Client: A tryptophan sits in a loop at the site I'm interested in, on a CENP-V/GFA domain-containing protein from Pseudomonadota. What does a nanobody need in order to fit there?

The target is: MKAQCLCGAVSLETAENRELHACHCGKCRVWGSGASFTLAAQSPEITGSEHIAYYQSSEWAQRCFCKHCGTHLFVQVGNDYYINAGLFADNAGFETSSQIFIDCKAPYYDLANDTPKLTEAEFLEMVGAAG

The starting nanobody is: DVQLVESGGGLVQAGGSLRLSCAASGFTWSNYVDNWGRQAPGKGREWVSGILESMGLIAYASSVKGRFTISRDNAKNTLYLQMNNLKPEDTALYYCARRRLSLGFRGPAYWGQGTQVTVSS

Here is the predicted structure of the unmutated complex.
Amino acid sequence: MKAQCLCGAVSLETAENRELHACHCGKCRVWGSGASFTLAAQSPEITGSEHIAYYQSSEWAQRCFCKHCGTHLFVQVGNDYYINAGLFADNAGFETSSQIFIDCKAPYYDLANDTPKLTEAEFLEMVGAAG
Amino acid sequence: DVQLVESGGGLVQAGGSLRLSCAASGFTWSNYVDNWGRQAPGKGREWVSGILESMGLIAYASSVKGRFTISRDNAKNTLYLQMNNLKPEDTALYYCARRRLSLGFRGPAYWGQGTQVTVSS
Repeated sequence: MKAQCLCGAVSLETAENRELHACHCGKCRVWGSGASFTLAAQSPEITGSEHIAYYQSSEWAQRCFCKHCGTHLFVQVGNDYYINAGLFADNAGFETSSQIFIDCKAPYYDLANDTPKLTEAEFLEMVGAAG
Repeated sequence: DVQLVESGGGLVQAGGSLRLSCAASGFTWSNYVDNWGRQAPGKGREWVSGILESMGLIAYASSVKGRFTISRDNAKNTLYLQMNNLKPEDTALYYCARRRLSLGFRGPAYWGQGTQVTVSS
């Protein structure tokens, strides 16, 4: 699958993944005003990486964007990339599979999608719990 | 060889406070969740609190929200649980766990042996 920023200085090629997750957290809202729709990929092929700027948002996480056009590209955590779904011109078969942090969602929108909806606690328990 | 070592447990009166520590060593994981869990006598494991490292996101089980505070010192690679206004029902073996995430999915987990907290009435 192929993706590109607005100005074309940065392009990505990723393995097939059409499963999207919508994040309603406050950080995603500050970054982009609404739910963040991302797909996960490991080690995408990047062209124009010298045009990528970032904000170090934790010890391991970087919020990356094109330094020329400001297009938000992905959150990178080590080799794991959570890529902005809007970068892919071919979005046929993209499906929102879940909403996370629904308890943090801003009041000015609702998604019509019929998906599992996880609070912060439900998500952290699901991905973090032993056993 | 990864290791998680809990400390700071003990006997405390109801209404009291304790601070638990969890020293982590040997981990090379970049995408992970740090957690506190507990197991009371005759009960299953209960998730207490967690931190998603990549987002700095913190959450609590409803039973402890407002009384417990999770935090992490990255320089010391140490996870903390400040427990205030303790109740007899908080009596449990408390353990920390680190779960690796891969592409947002649950990966392998490691947890320590735990530290006992006993709250007397």

Consultant: Every structure and outcome I describe comes from computation, with nothing measured. Numbering runs sequentially along each chain and follows no antibody scheme, which makes your tryptophan Trp60. Each round makes a substitution in the incumbent, the best design so far, and is judged against it.

Client: The first round is L52F, in CDR2. What happens?

Consultant: The predicted effect is negative, so the starting design stays. Binder Leu52 rests against target Leu124, and phenylalanine keeps that contact while adding the neighbouring Phe123. An aromatic ring looks reasonable beside this hydrophobic stretch of helix, and the contacts don't explain the setback.

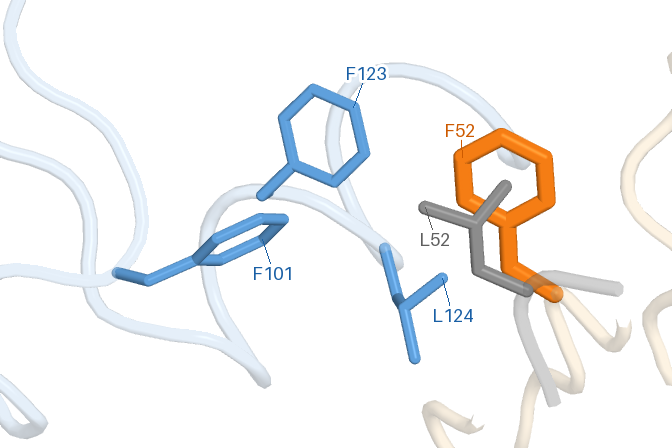
L52F beside target Phe101, Phe123 and Leu124, with the old side chain in gray, the new one in orange and target residues in blue. In every panel, a dashed line is a polar contact in that particular model; the text follows the consensus of the predictions, so the two can differ.

Client: What about L57N, also in CDR2?

Consultant: The modelled interface improves, and L57N enters the incumbent. Like the leucine, binder Asn57 lies against target Phe101 and Glu120, but it also hydrogen-bonds to Glu120. An amide can donate to a carboxylate, which probably outweighs the loosening of binder Leu52 from target Leu124.

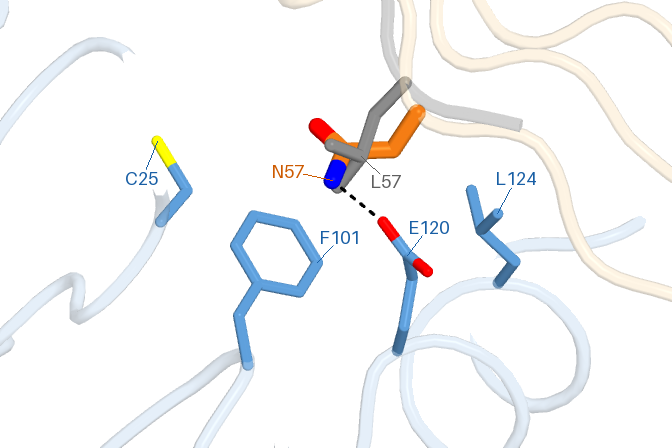
L57N with target Cys25, Phe101, Glu120 and Leu124.

Client: And L103D, in CDR3?

Consultant: It is predicted to impair binding and is dropped. Binder Leu103 covers target Ala40, Ala41 and Gln42 on a strand, whereas aspartate finds no lasting contact. A short, charged side chain probably prefers water to that surface. Binder Glu53 and Arg99 lose hydrogen bonds too.

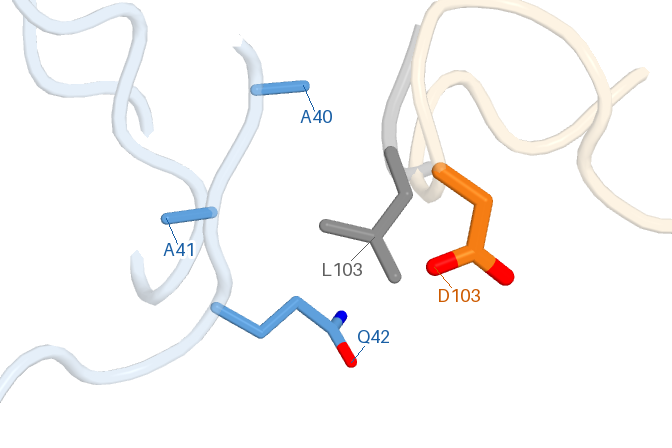
L103D with target Ala40, Ala41 and Gln42.

Client: How does L52F fare with Asn57 now in the binder?

Consultant: Again the predicted effect is negative, and leucine stays. Binder Leu52 now only grazes target Phe101, Phe123 and Leu124. The ring settles against Phe123, but binder Glu53 loses hydrogen bonds to target Ser58 and the backbone of Glu59 and Trp60. The extra bulk may disturb the neighbouring part of CDR2.

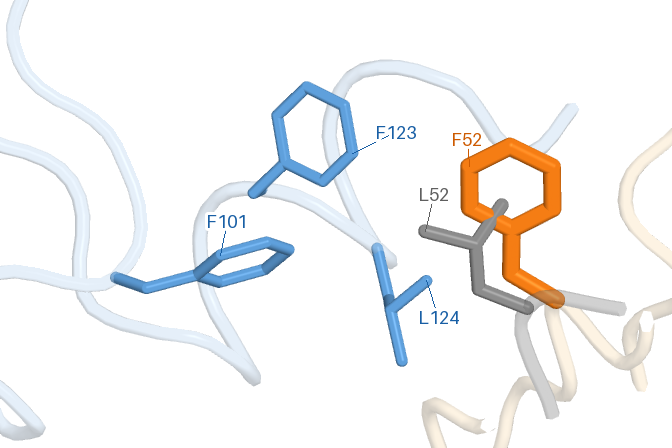
L52F in the Asn57 binder, with target Phe101, Phe123 and Leu124.

Client: What does S30R do in CDR1?

Consultant: It is predicted to improve binding, so the incumbent now carries S30R and L57N. Binder Ser30 already touches target Trp60. Arginine keeps that contact and extends to target Gly78, in another loop. Its reach is the likely advantage, since no salt bridge appears.

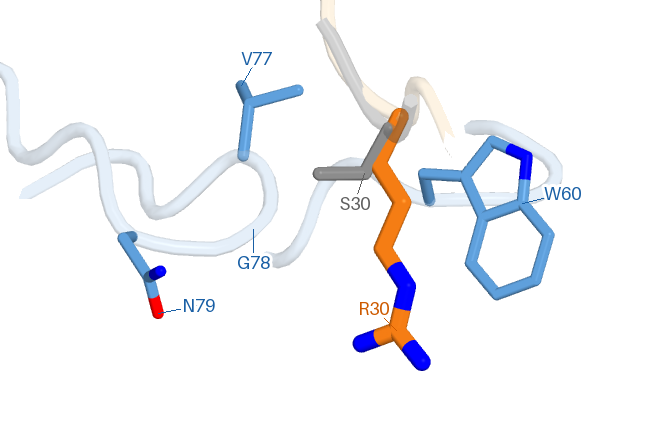
S30R with target Trp60, Val77, Gly78 and Asn79.

Client: Back in CDR2, what comes of N57D?

Consultant: The modelled interface deteriorates sharply, so asparagine remains. Aspartate still sits against target Phe101 and Glu120, but the hydrogen bond to Glu120 gives way to a close approach of negative charges. With the shape almost unchanged, repulsion and the missing donor are the likely causes. Binder Glu53 also loses its bonds to target Ser58.

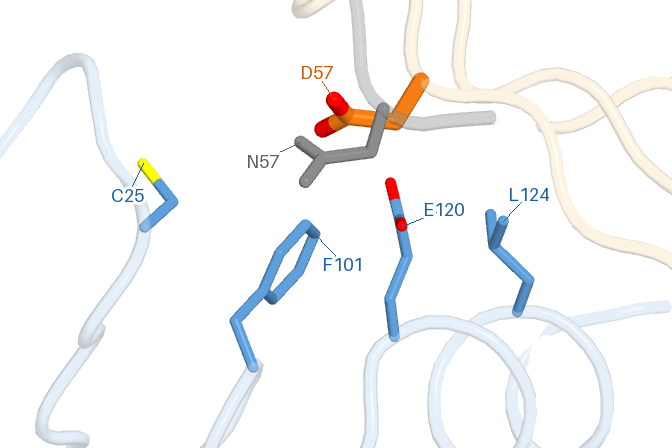
N57D with target Cys25, Phe101, Glu120 and Leu124.

Client: And M55E, in the same loop?

Consultant: The predicted effect is strongly negative, and methionine is kept. Binder Met55 nestles against target Cys23 and Cys25 while its backbone hydrogen-bonds to Lys27. The glutamate variant cannot be placed reliably, so its contacts are unknown. Plausibly, these cysteines suit a flexible, nonpolar neighbour much better than a carboxylate.

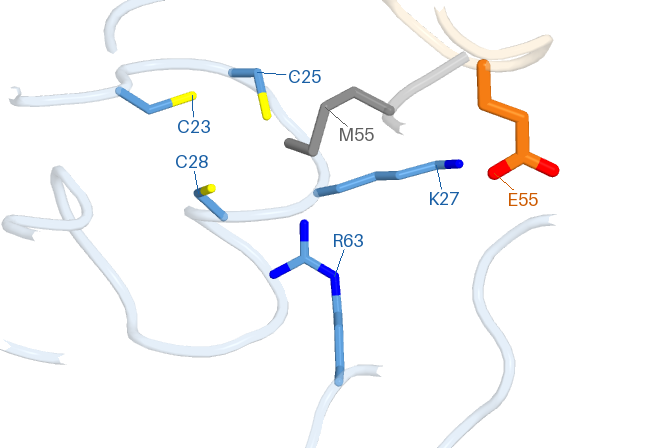
M55E, with the variant laid onto the earlier design's pose, near target Cys23, Cys25, Lys27, Cys28 and Arg63.

Client: How about G50F, at the start of CDR2?

Consultant: It is predicted to impair binding severely and is set aside. Binder Gly50 just brushes target Leu124, and with phenylalanine no trustworthy arrangement of the complex emerges. Glycine has no side chain, so it may be leaving room for the target helix that a ring would take away.

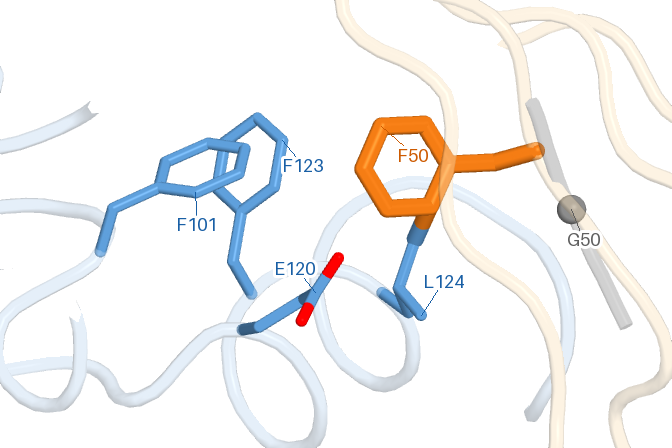
G50F with target Phe101, Glu120, Phe123 and Leu124.

Client: What happens with N35L, in CDR1?

Consultant: The modelled interface deteriorates, leaving the incumbent as it is. Both asparagine and leucine lie against target Gly128. Nearby, binder Arg99 moves a hydrogen bond from the backbone of target Gly128 to that of Ala129. A small polar residue may suit this exposed backbone better, though the direct contact doesn't show why.

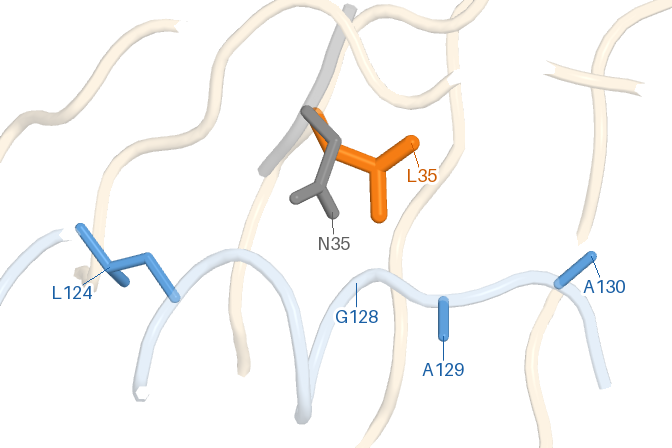
N35L with target Leu124, Gly128, Ala129 and Ala130.

Client: And N35Y at that position?

Consultant: Its predicted effect is also negative, so binder Asn35 stays. Tyrosine keeps the contact with target Gly128 and hydrogen-bonds to its backbone, while binder Arg99 switches from that backbone to target Ala130. Both replacements seem to rearrange how the target's tail is held, and a new hydrogen bond need not be a net gain.

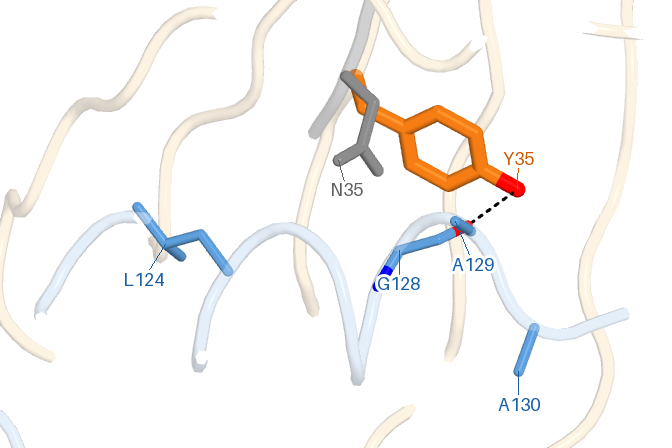
N35Y with target Leu124, Gly128, Ala129 and Ala130.

Client: What does N57Y do in CDR2?

Consultant: It is predicted to impair binding and isn't carried forward. Tyrosine keeps target Phe101, reaches Cys25 and Lys27, and hydrogen-bonds to the Lys27 backbone, but gives up Glu120. Among leucine, aspartate, tyrosine and asparagine here, only asparagine bonds to that glutamate, which may be why it leads.

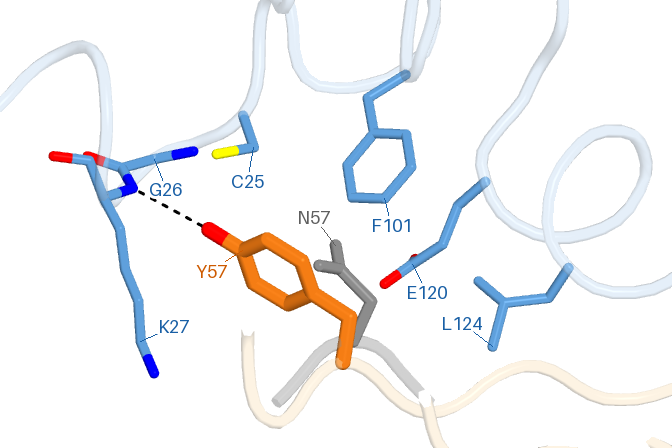
N57Y with target Cys25, Lys27, Phe101 and Glu120.

Client: How does G50S turn out, in the same loop?

Consultant: The predicted effect is strongly negative, so glycine remains. Where glycine scarcely meets target Leu124, serine presses against it and hydrogen-bonds to its backbone. However, binder Trp47 loses its own contact with Leu124, and binder Arg30 and Arg106 come away from target Gly78 and Val127, respectively. Together with G50F, this suggests that even a small side chain upsets the fit.

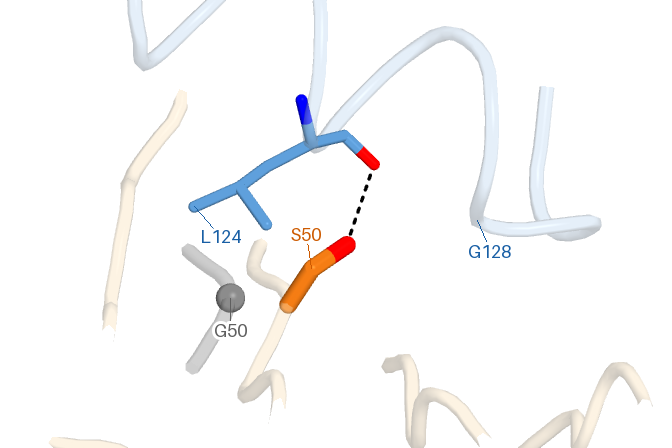
G50S with target Leu124 and Gly128.

Client: What about R99K, in CDR3?

Consultant: The modelled interface deteriorates markedly, and arginine is retained. Binder Arg99 hydrogen-bonds to the backbone of target Val127 and Gly128 and leans on Ala129. Lysine touches and bonds to Val127 alone. The charge is the same, so the difference probably lies in arginine's broad guanidinium group, which can bridge neighbouring backbone carbonyls.

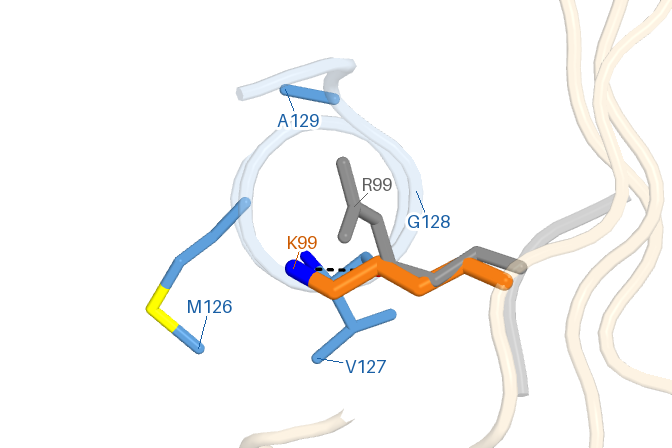
R99K with target Met126, Val127, Gly128 and Ala129.

Client: And R106N, further along CDR3?

Consultant: The predicted effect is roughly neutral, and the incumbent stands. Binder Arg106 rests on target Val127, while asparagine has no stable partner. Binder Phe105 takes up contact with Val127, which may compensate. Binder Arg99 loses its bond to target Gly128 here too, so that loss alone is unlikely to explain the results at binder position 35.

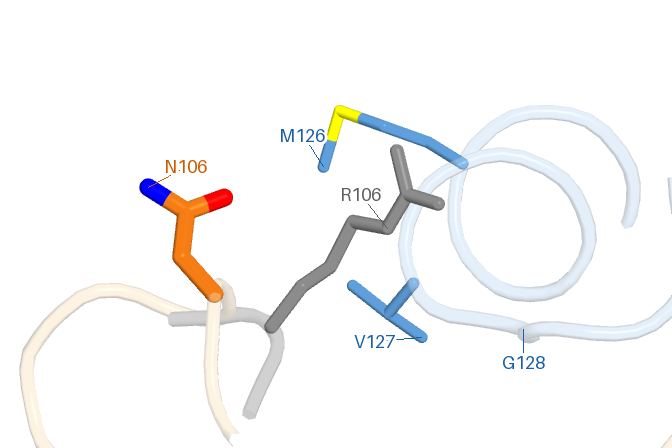
R106N with target Met126, Val127 and Gly128.

Client: What comes of I51K, in CDR2?

Consultant: It is predicted to impair binding greatly and is discarded. Binder Ile51 has no persistent target contact. Lysine forms a salt bridge with target Asp80 and a hydrogen bond to Tyr82, but the nanobody shifts position. Binder Asn31 loses its bond to Asp80, and binder Glu53 its bonds to target Ser58. The new pairing apparently comes at the expense of the existing fit.

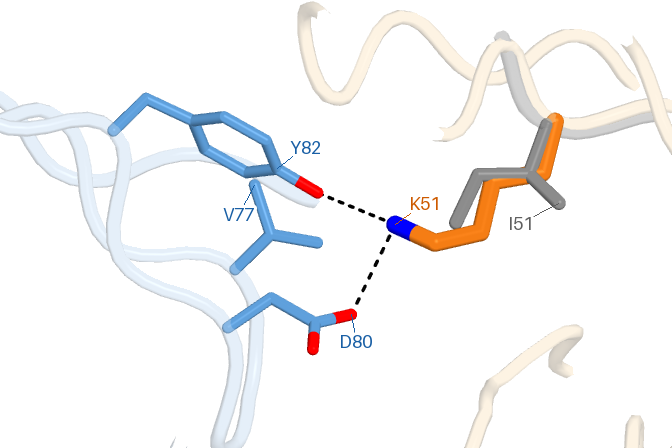
I51K, with the old binder laid onto the new pose, near target Val77, Asp80 and Tyr82.

Client: And I51T?

Consultant: Here too the predicted effect is strongly negative, so isoleucine stays. Threonine only skims target Leu124, while binder Arg30, Arg99 and Leu103 each lose some contact. Since isoleucine has no steady hold on the target, both results may reflect a structural role, with its hydrophobic side chain supporting CDR2 from within.

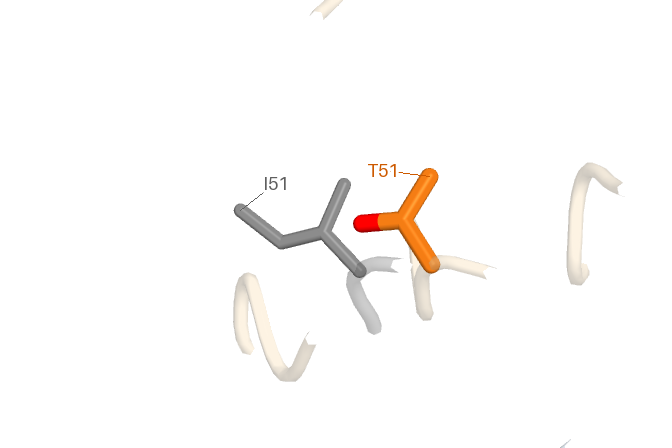
I51T, with no target residue close enough to be drawn.

Client: How does L103V fare in CDR3?

Consultant: Predicted binding is about unchanged, and the incumbent keeps leucine. Valine still covers target Ala40, Ala41 and Gln42, trading leucine's contact and backbone hydrogen bond with Asp80 for contact with Tyr82. Set beside L103D, this suggests that nonpolar character matters more here than exact length.

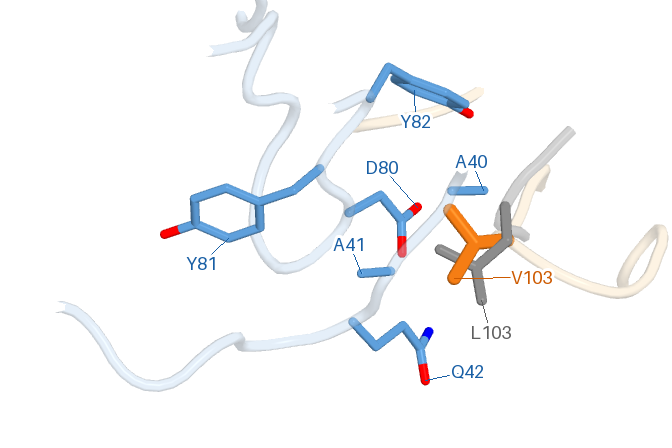
L103V with target Ala40, Ala41, Gln42, Asp80 and Tyr82.

Client: Which design is best overall?

Consultant: The one carrying S30R and L57N. It is predicted to bind far better than the start, and its interface is modelled with confidence.

Its sequence is: DVQLVESGGGLVQAGGSLRLSCAASGFTWRNYVDNWGRQAPGKGREWVSGILESMGNIAYASSVKGRFTISRDNAKNTLYLQMNNLKPEDTALYYCARRRLSLGFRGPAYWGQGTQVTVSS

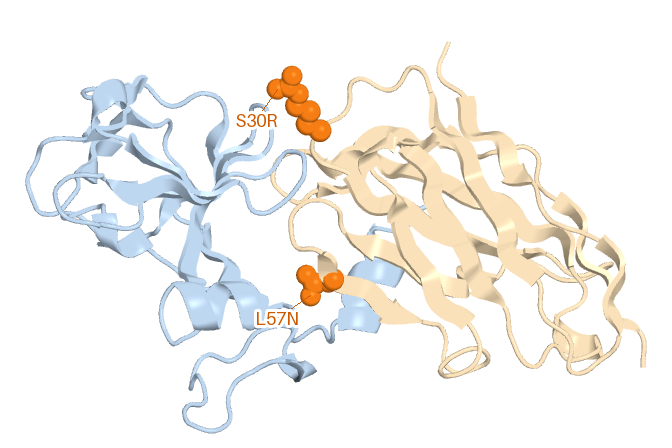
The whole final complex, with the target in pale blue, the binder in pale orange and the side chains changed by S30R and L57N as orange spheres.

Client: So what does this target want from a binder?

Consultant: The predictions favor a long side chain, arginine, at binder position 30, spanning target Trp60 and Gly78, and a neutral hydrogen-bond donor, asparagine, at binder position 57, facing target Glu120. They favor keeping binder Met55 against the target's cysteines, binder Arg99 and Asn35 along the target's tail, and leucine or valine at binder position 103 over the target strand from Ala40 to Gln42. Binder Gly50 and Ile51 are preferred despite little contact, probably for clearance and support, whereas binder Arg106 can give way to asparagine.

The modelled interface also rests on hydrogen bonds from binder Asn31 to target Asp80 and Tyr82, and from binder Glu53 to the target's Trp60 loop, although no substitution tests them directly.

The predictions disfavor negative charge at binder positions 55, 57 and 103, aromatic rings at 35, 52 and 57, leucine at 35, even a small side chain at 50, polar replacements at 51, and lysine at 99. Above all, they favor new contacts that leave the existing hydrogen bonds in place.